Mutating a minibinder against a bacterial DUF2493 domain-containing protein

The target, a bacterial DUF2493 domain-containing protein or possibly one domain of it: MRTIIAGSRNFNDYELLCAVIESCPWEITTIVSGKARGADSLGEKYAKDNDIPVDEFPANWNLHGKGAGPIRNQQMAENAEALIVLWDGISTGTKDMISRARKSNLKIMIYIYTTGKLVFN

The starting design, a 64-residue minibinder: SKVEEFKERIEEAIKDMPPEDKEYLREQFKPYIKLMEKGKLNLSKEGMKDVIEQVLEEFRKKKQ

Folding the sequences together gives this model.
């Protein structure tokens, strides 16, 4: 499945990200990245370390300003089949990504790393 | 161990289901078990109950 790896910009635990991705109940054929710091960047590192193709969807801040994040998240939701999230439970950009993935009926795996809680869909 | 306790609770919850449904449901619990084995997920007894109820509810929706 084409899988978005997303989450909080301050997420920096690569070992945890690997553990979460490896526990995923579906096969990942392509990693979809929003090019943000934190979880997005570590997802790209995972893809490189495991020879998984990456499709990049950078936000265009020059064109869209404040709306660039949500537009990029919508583009990812329309071009993916699943989402894996490393979330602090607070980040609104991550909440927006989850909301769009739900509306697009993606398979969703959420790890809230501040509480150690795992949520599907 | 907590992992063994969770597995026991899962088996009790699905014990009366057809074998093919048991197999399907065991697959849905594997991500939780894998993360627990890696020390990255710690479920209380209430947490185990909540996870089992969530997985079973999703399964019932699929059978509708």
């Amino acid at each position: 499945m084409r899988t978005i790896i997303a989450g909080s910009r301050n997420f920096n635990d690569y070992e945890l990200l690997c553990a979460v991705i490896e526990s995923c109940p579906w096969e990942i054929t392509t990693i979809v990245s929003g090019k943000a710091r934190g979880a997005d960047s570590l997802g790209e590192k995972y893809a490189k370390d495991n020879d998984i193709p990456v499709d990049e969807f950078p936000a265009n801040w020059n064109l869209h300003g404040k709306g660039a994040g949500p537009i990029r998240n919508q583009q990812m939701a329309e071009n993916a089949e699943a989402l894996i999230v490393l979330w602090d439970g607070i980040s609104t950009g991550t909440k927006d990504m989850i909301s769009r993935a739900r509306k697009s009926n993606l398979k969703i795996m959420i790890y809230i790393y501040t509480t150690g809680k795992l949520v599907f869909n | 161990s907590k992992v063994e306790e969770f597995k026991e609770r899962i088996e009790e919850a699905i014990k009366d289901m057809p074998p093919e449904d048991k197999e399907y449901l065991r697959e849905q619990f594997k991500p939780y078990i894998k993360l627990m084995e890696k020390g990255k997920l710690n479920l209380s007894k209430e947490g185990m109950k909540d996870v089992i109820e969530q997985v079973l509810e999703e399964f019932r929706k699929k059978k509708q």

The site combined a target helix (Leu16, Ala19, Val20, Glu22, Ser23), the loop residue Pro25, and strand residues including Tyr111, Leu118 and Phe120. The binder laid its second helix across this largely nonpolar patch, touching it with Pro31, Tyr32, Lys34, Leu35 and Lys38, followed by Lys40 and Leu41 in the next loop.

All structures and binding outcomes here were predicted by computer, and none was measured in an experiment. Each step applied mutations to the baseline, the best design up to that point, and was compared with it.

1. Lys40Tyr/Glu58Asp raised computed binding sharply. Like the lysine before it, binder Tyr40 rested against target Leu16 and Ala19 and made a backbone hydrogen bond to target Tyr111. The partners were unchanged, but an aromatic ring may cover that nonpolar surface better than a flexible, charged chain. Position 58, in the binder's third helix, had no lasting target contact, so the tyrosine was the likelier cause. Both mutations entered the baseline.

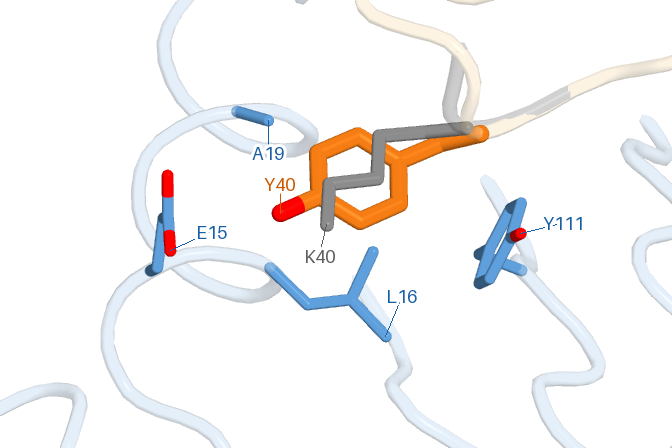
Lys40Tyr, with the old side chain in gray, the new one in orange, and target Glu15, Leu16, Ala19 and Tyr111 in blue. The close-ups each come from a single predicted structure, whose polar contacts are dashed; a bond that most other predictions lack is treated as absent in the text.

2. With Pro31Val/Tyr32Leu, computed binding fell steeply. Binder Pro31 had nestled against target Ser23, Pro25 and Phe120, and binder Tyr32 against target Leu118 and Phe120. The variant could not be placed reliably on the target and was discarded. Both replacements were hydrophobic, which suggests that shape mattered here as well as nonpolar character.

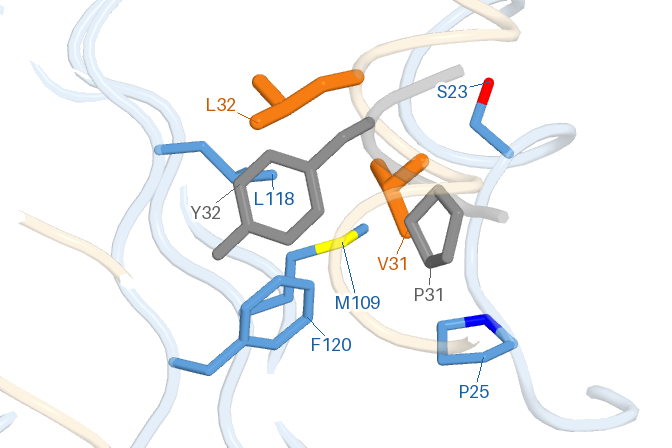
Pro31Val/Tyr32Leu beside target Ser23, Pro25, Leu118 and Phe120.

3. Lys34Met/Lys62Met moved computed binding up. Binder Met34 kept the lysine's contact with target Ser23, while position 62 in the third helix stayed off the interface. Binder Tyr40 also gained packing against target Tyr111. An uncharged chain at 34 may have settled more easily against the target helix, though neither mutation was tested alone. Both were carried forward.

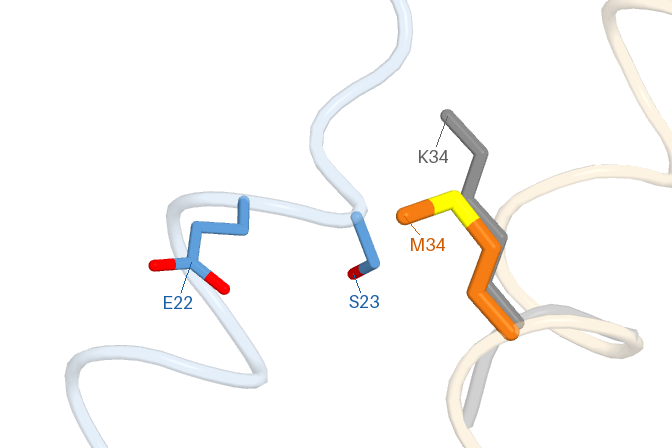
Lys34Met beside target Glu22 and Ser23.

4. Tyr40Lys/Asp50Glu sent computed binding down. The restored lysine kept the backbone hydrogen bond and the contact with target Leu16, and formed a salt bridge with target Glu15. However, it lacked the ring's packing on target Ala19 and Tyr111, and binder Leu41 lost touch with target Leu118. Since binder position 50 lay off the interface, nonpolar coverage at 40 seemed worth more than the charge pair. The baseline kept its tyrosine.

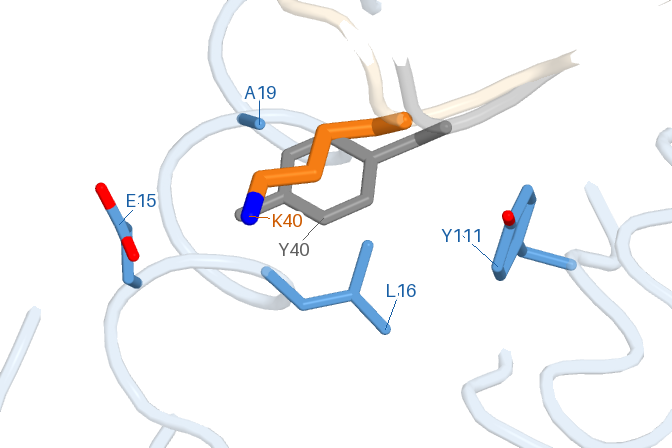
Tyr40Lys with target Glu15, Leu16, Ala19 and Tyr111.

5. Pro31Met/Leu35Phe/Tyr40Gln caused a large drop in computed binding. Binder Leu35 had occupied the middle of the site, bridging Ala19, Val20 and Ser23 on the target helix and Tyr111 and Leu118 on its strands. Phenylalanine may have fitted poorly there, but two other interface residues changed with it, and no dependable bound arrangement emerged to separate the effects. None of the three was kept.

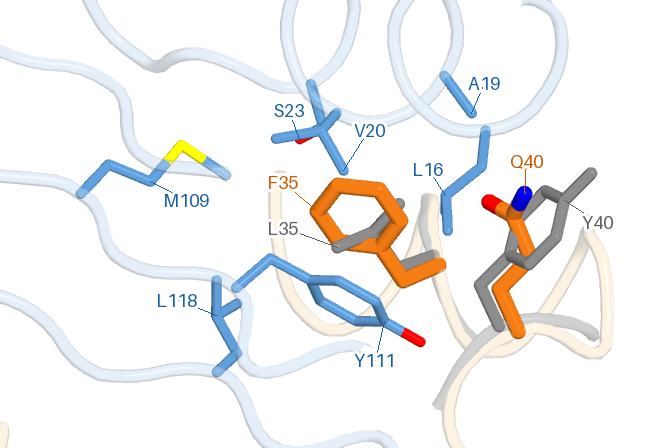
Leu35Phe/Tyr40Gln overlaid on the baseline pose, near target Leu16, Val20, Tyr111 and Leu118.

6. After Pro31Met/Tyr32Lys/Lys38Trp, computed binding was far lower, and the baseline stood. Binder Lys38 had touched target Ala19 and formed a salt bridge with target Glu22, a pairing tryptophan cannot make. Lysine at 32 also put a charge where a ring had met target Leu118 and Phe120. Either change, or the loss of the proline, could have hurt, but the binder's position was too uncertain to tell.

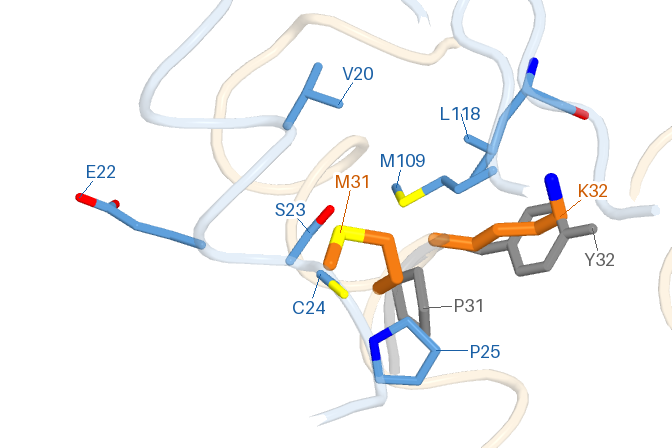
Pro31Met/Tyr32Lys overlaid on the baseline pose, near target Ser23, Pro25, Met109 and Leu118.

7. Glu8Arg/Glu53Asp/Asp58Glu left computed binding about level. These positions in the binder's first and third helices had no persistent target contact before or after, which probably explains why even a charge reversal was tolerated. The return to glutamate at 58 also supported Tyr40 as the source of the gain in step 1. The mutations were not adopted.

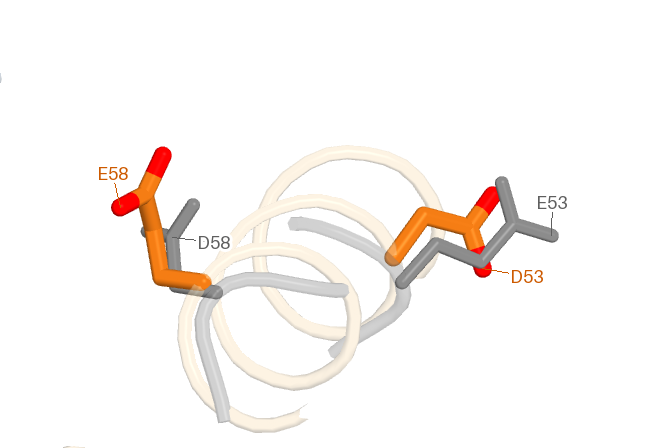
Asp58Glu/Glu53Asp, with no target residue near enough to draw.

8. Glu27Arg/Leu35Ile/Tyr40Leu drove computed binding far down and was set aside. Binder Glu27, in the second helix, had only grazed target Pro25, whereas Leu35 and Tyr40 were central to the binder's contact face. Isoleucine branches closer to the backbone than leucine, and leucine lacks tyrosine's flat ring, so either may have spoiled the fit. There was no trustworthy placement in which to check this.

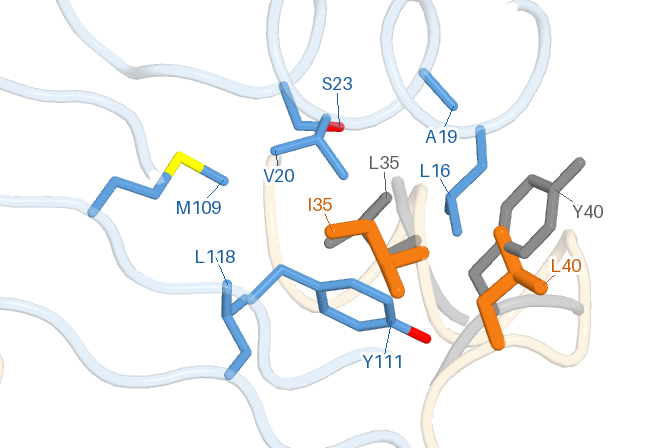
Leu35Ile/Tyr40Leu among target Leu16, Ala19, Val20, Tyr111 and Leu118.

9. With Tyr32Gln/Tyr40Ile, computed binding went down heavily. Binder Gln32 still reached target Leu118 but lost Phe120, and binder Ile40 held on to target Leu16 and Tyr111 but lost Ala19. The binder's unchanged Leu35 also came away from target Val20 and Tyr111, suggesting that one or both tyrosines had helped seat the leucine between them. Both tyrosines stayed in the baseline.

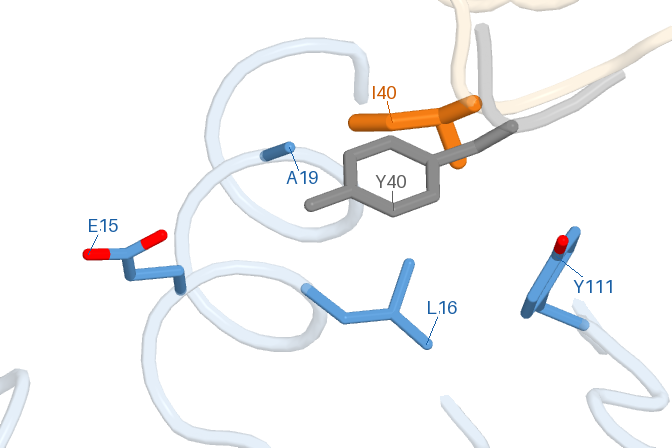
Tyr40Ile with target Glu15, Leu16, Ala19 and Tyr111.

10. Glu27Asp/Pro31Ile/Leu35Lys lowered computed binding greatly and was rejected. The prediction gave no clear docking. In the old arrangement, binder Lys35 would have brought a charge among target Val20, Tyr111 and Leu118, which is usually costly without a partner. Isoleucine at 31 may also have disturbed the fit against target Pro25 and Phe120, while position 27 had little contact to lose.

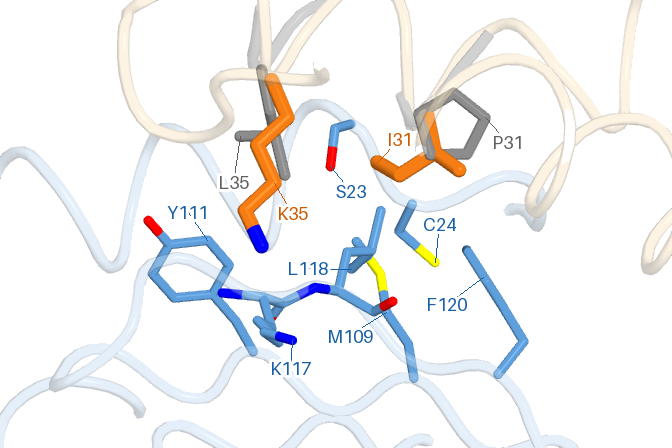
Leu35Lys/Pro31Ile overlaid on the baseline pose, near target Ser23, Tyr111, Leu118 and Phe120.

11. Ile33Val/Lys45Pro made no appreciable difference to computed binding. Binder position 33 sat in the contact helix but did not engage the target, and neither did position 45 in the third helix. Proline often disrupts helices, but it may have been tolerated here because it lay near the start of one. The baseline was unchanged.

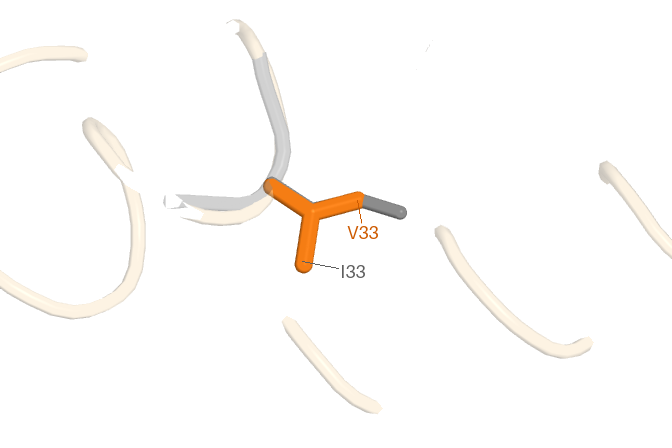
Ile33Val, with no target residue close enough to show.

12. Leu35Phe/Leu41Phe brought a steep decline in computed binding. Both binder leucines had leaned on target Leu118, one from the second helix and one from the loop. Two larger, rigid rings may have crowded that shared surface, although the variant's placement was too doubtful to show it. The leucines were retained.

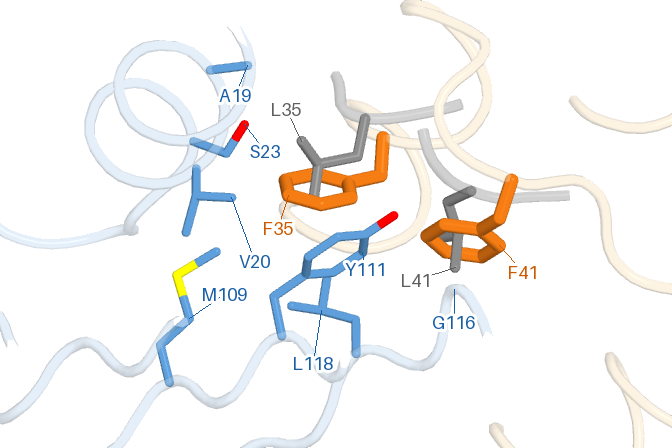
Leu35Phe/Leu41Phe near target Val20, Tyr111, Gly116 and Leu118.

13. Under Leu35Trp/Tyr40Ile, computed binding went down. The binder adopted a different pose, in which its Trp35 touched target Cys18 and Ala19 and no longer reached the strands. Binder Ile40 met target Glu15 and Leu16, without the backbone hydrogen bond to target Tyr111. Tryptophan was plausibly too large for the leucine's place, and the pair was not kept.

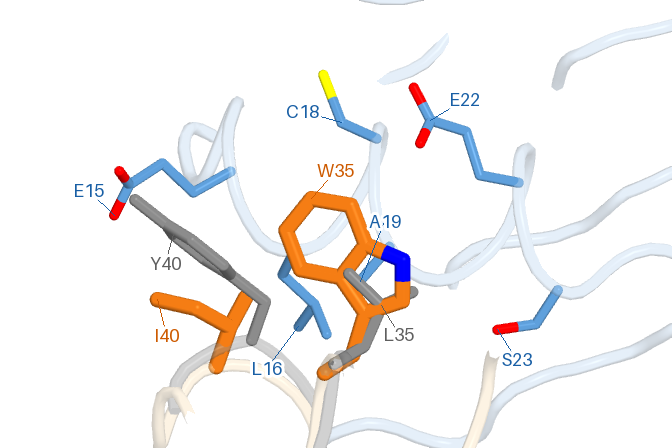
Leu35Trp/Tyr40Ile with the baseline binder superimposed, near target Glu15, Leu16, Cys18 and Ala19.

14. Tyr32Phe/Leu35Ala cut computed binding severely. The first mutation removed only a hydroxyl from the ring beside target Leu118 and Phe120, while the second removed most of the side chain spanning the target's helix and strands. An unfilled space at 35 seemed the likelier problem, but the variant had no well-defined position on the target to confirm it. The baseline stood.

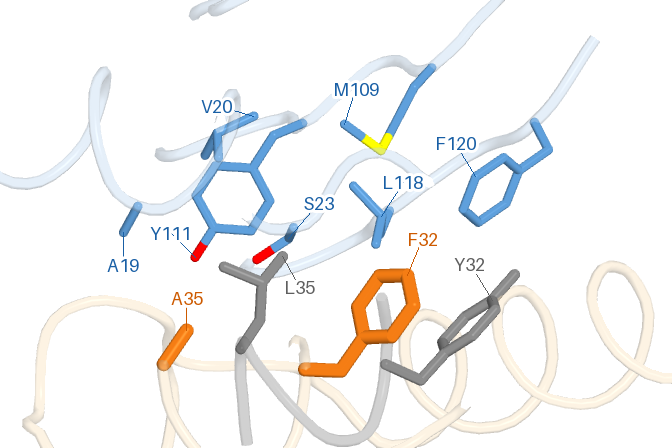
Leu35Ala/Tyr32Phe with target Val20, Tyr111, Leu118 and Phe120.

15. Leu35Met/Tyr40Ala took computed binding a long way down. Binder Met35 retained target Val20, Ser23 and Tyr111 but lost Ala19 and Leu118. Binder Ala40 kept only the backbone hydrogen bond to target Tyr111, and binder Pro31 slipped off target Ser23. That hydrogen bond apparently could not compensate for thinner side-chain packing, and neither mutation was carried forward.

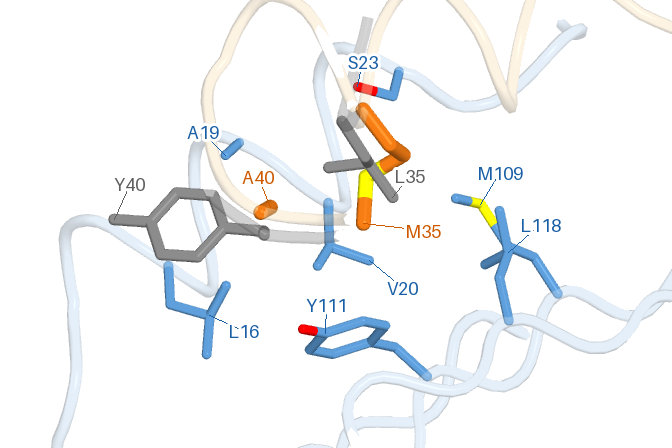
Leu35Met/Tyr40Ala among target Leu16, Ala19, Val20, Tyr111 and Leu118.

16. With Tyr32Asp/Tyr40Arg, computed binding plunged. Charged groups replaced the binder rings that had covered target Leu118 and Phe120 at one end of the site and Leu16, Ala19 and Tyr111 at the other. No credible complex was predicted, perhaps because these surfaces offered the charges little in exchange for lost water. The variant was dropped.

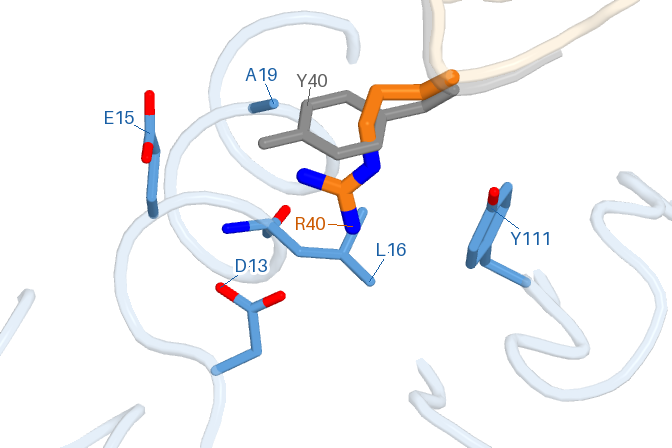
Tyr40Arg overlaid on the baseline pose, near target Glu15, Leu16, Ala19 and Tyr111.

17. Leu35Lys/Tyr40Arg pushed computed binding sharply down. The binder shifted to another pose, with its Lys35 against target Ala19 and Glu22, and its Arg40 touching Ala19 and forming a salt bridge with Glu22. Neither reached the target strands any longer. As in step 4, a new charge pair did not appear to repay lost nonpolar packing, and the baseline remained.

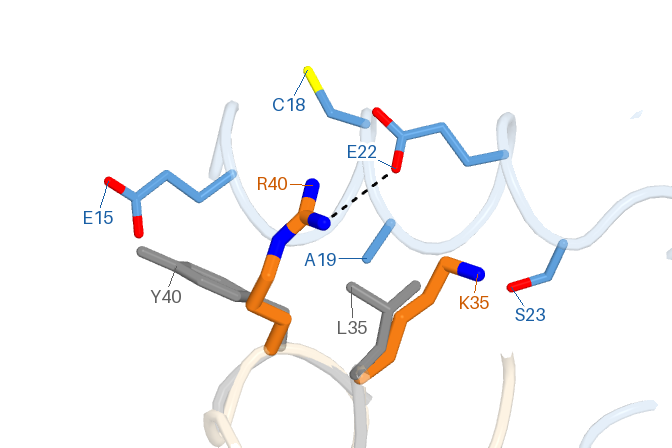
Leu35Lys/Tyr40Arg with the baseline binder superimposed, near target Ala19, Glu22 and Ser23.

18. Glu27Leu/Ile33Val/Gly47Glu sent computed binding far up. In the binder's third helix, where Gly47 had made no regular contact, Glu47 formed a salt bridge with target Lys117. Binder Leu27 still only brushed target Pro25, and binder Val33 stayed off the interface. Elsewhere, binder Lys30 gained a hydrogen bond to the backbone of target Glu22 and contact with Ser23, and binder Pro31 reached target Met109, although binder Lys38 lost its salt bridge to target Glu22. Glu47 was a plausible contributor, since it added a charge pair without replacing a packing residue, and glutamate favors helices more than glycine does. Its effect was not isolated, however, and all three mutations were kept.

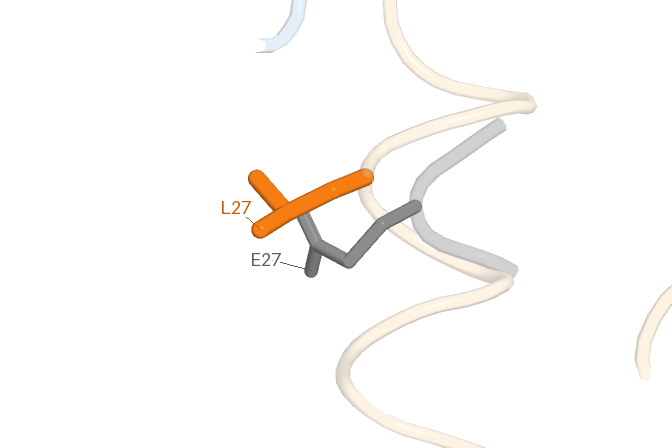
Glu27Leu, with no target residue near enough to draw.

The design from step 18 was the best overall, with computed binding far above the start and a confidently predicted interface. It carried Glu27Leu/Ile33Val/Lys34Met/Lys40Tyr/Gly47Glu/Glu58Asp/Lys62Met.

Its sequence: SKVEEFKERIEEAIKDMPPEDKEYLRLQFKPYVMLMEKGYLNLSKEEMKDVIEQVLEDFRKMKQ

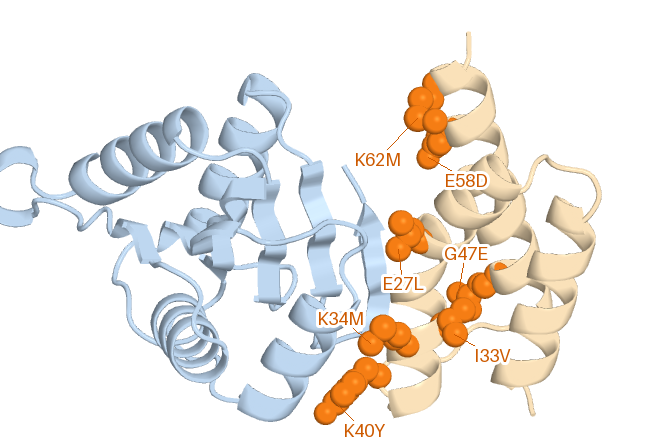
The whole final complex, with the target in pale blue, the binder in pale orange, and side chains that differ from the start as orange spheres.

The predictions favored a binder that covered the nonpolar surface between the target's helix and strands with closely fitting side chains. At the center, that meant leucine at binder position 35, against target Ala19, Val20, Tyr111 and Leu118. On one side, the binder's compact Pro31 and aromatic Tyr32 covered target Pro25, Met109, Leu118 and Phe120. On the other, its aromatic Tyr40 lay against target Leu16, Ala19 and Tyr111 while making a backbone hydrogen bond, and its Leu41 touched target Leu118. Every variant that replaced binder Pro31, Tyr32, Leu35 or Tyr40 lowered computed binding, though these changes always came in combinations, leaving their separate weights uncertain.

Around this core, the favored design had an uncharged Met34 beside target Ser23, Lys30 hydrogen bonding to the backbone of target Glu22 and Cys24, and an acidic Glu47 facing target Lys117. The predictions argued against putting charges in the core, enlarging, shrinking or reshaping the side chain at 35, and trading aromatic packing for a salt bridge. New polar contacts accompanied higher computed binding when the nonpolar core was left intact.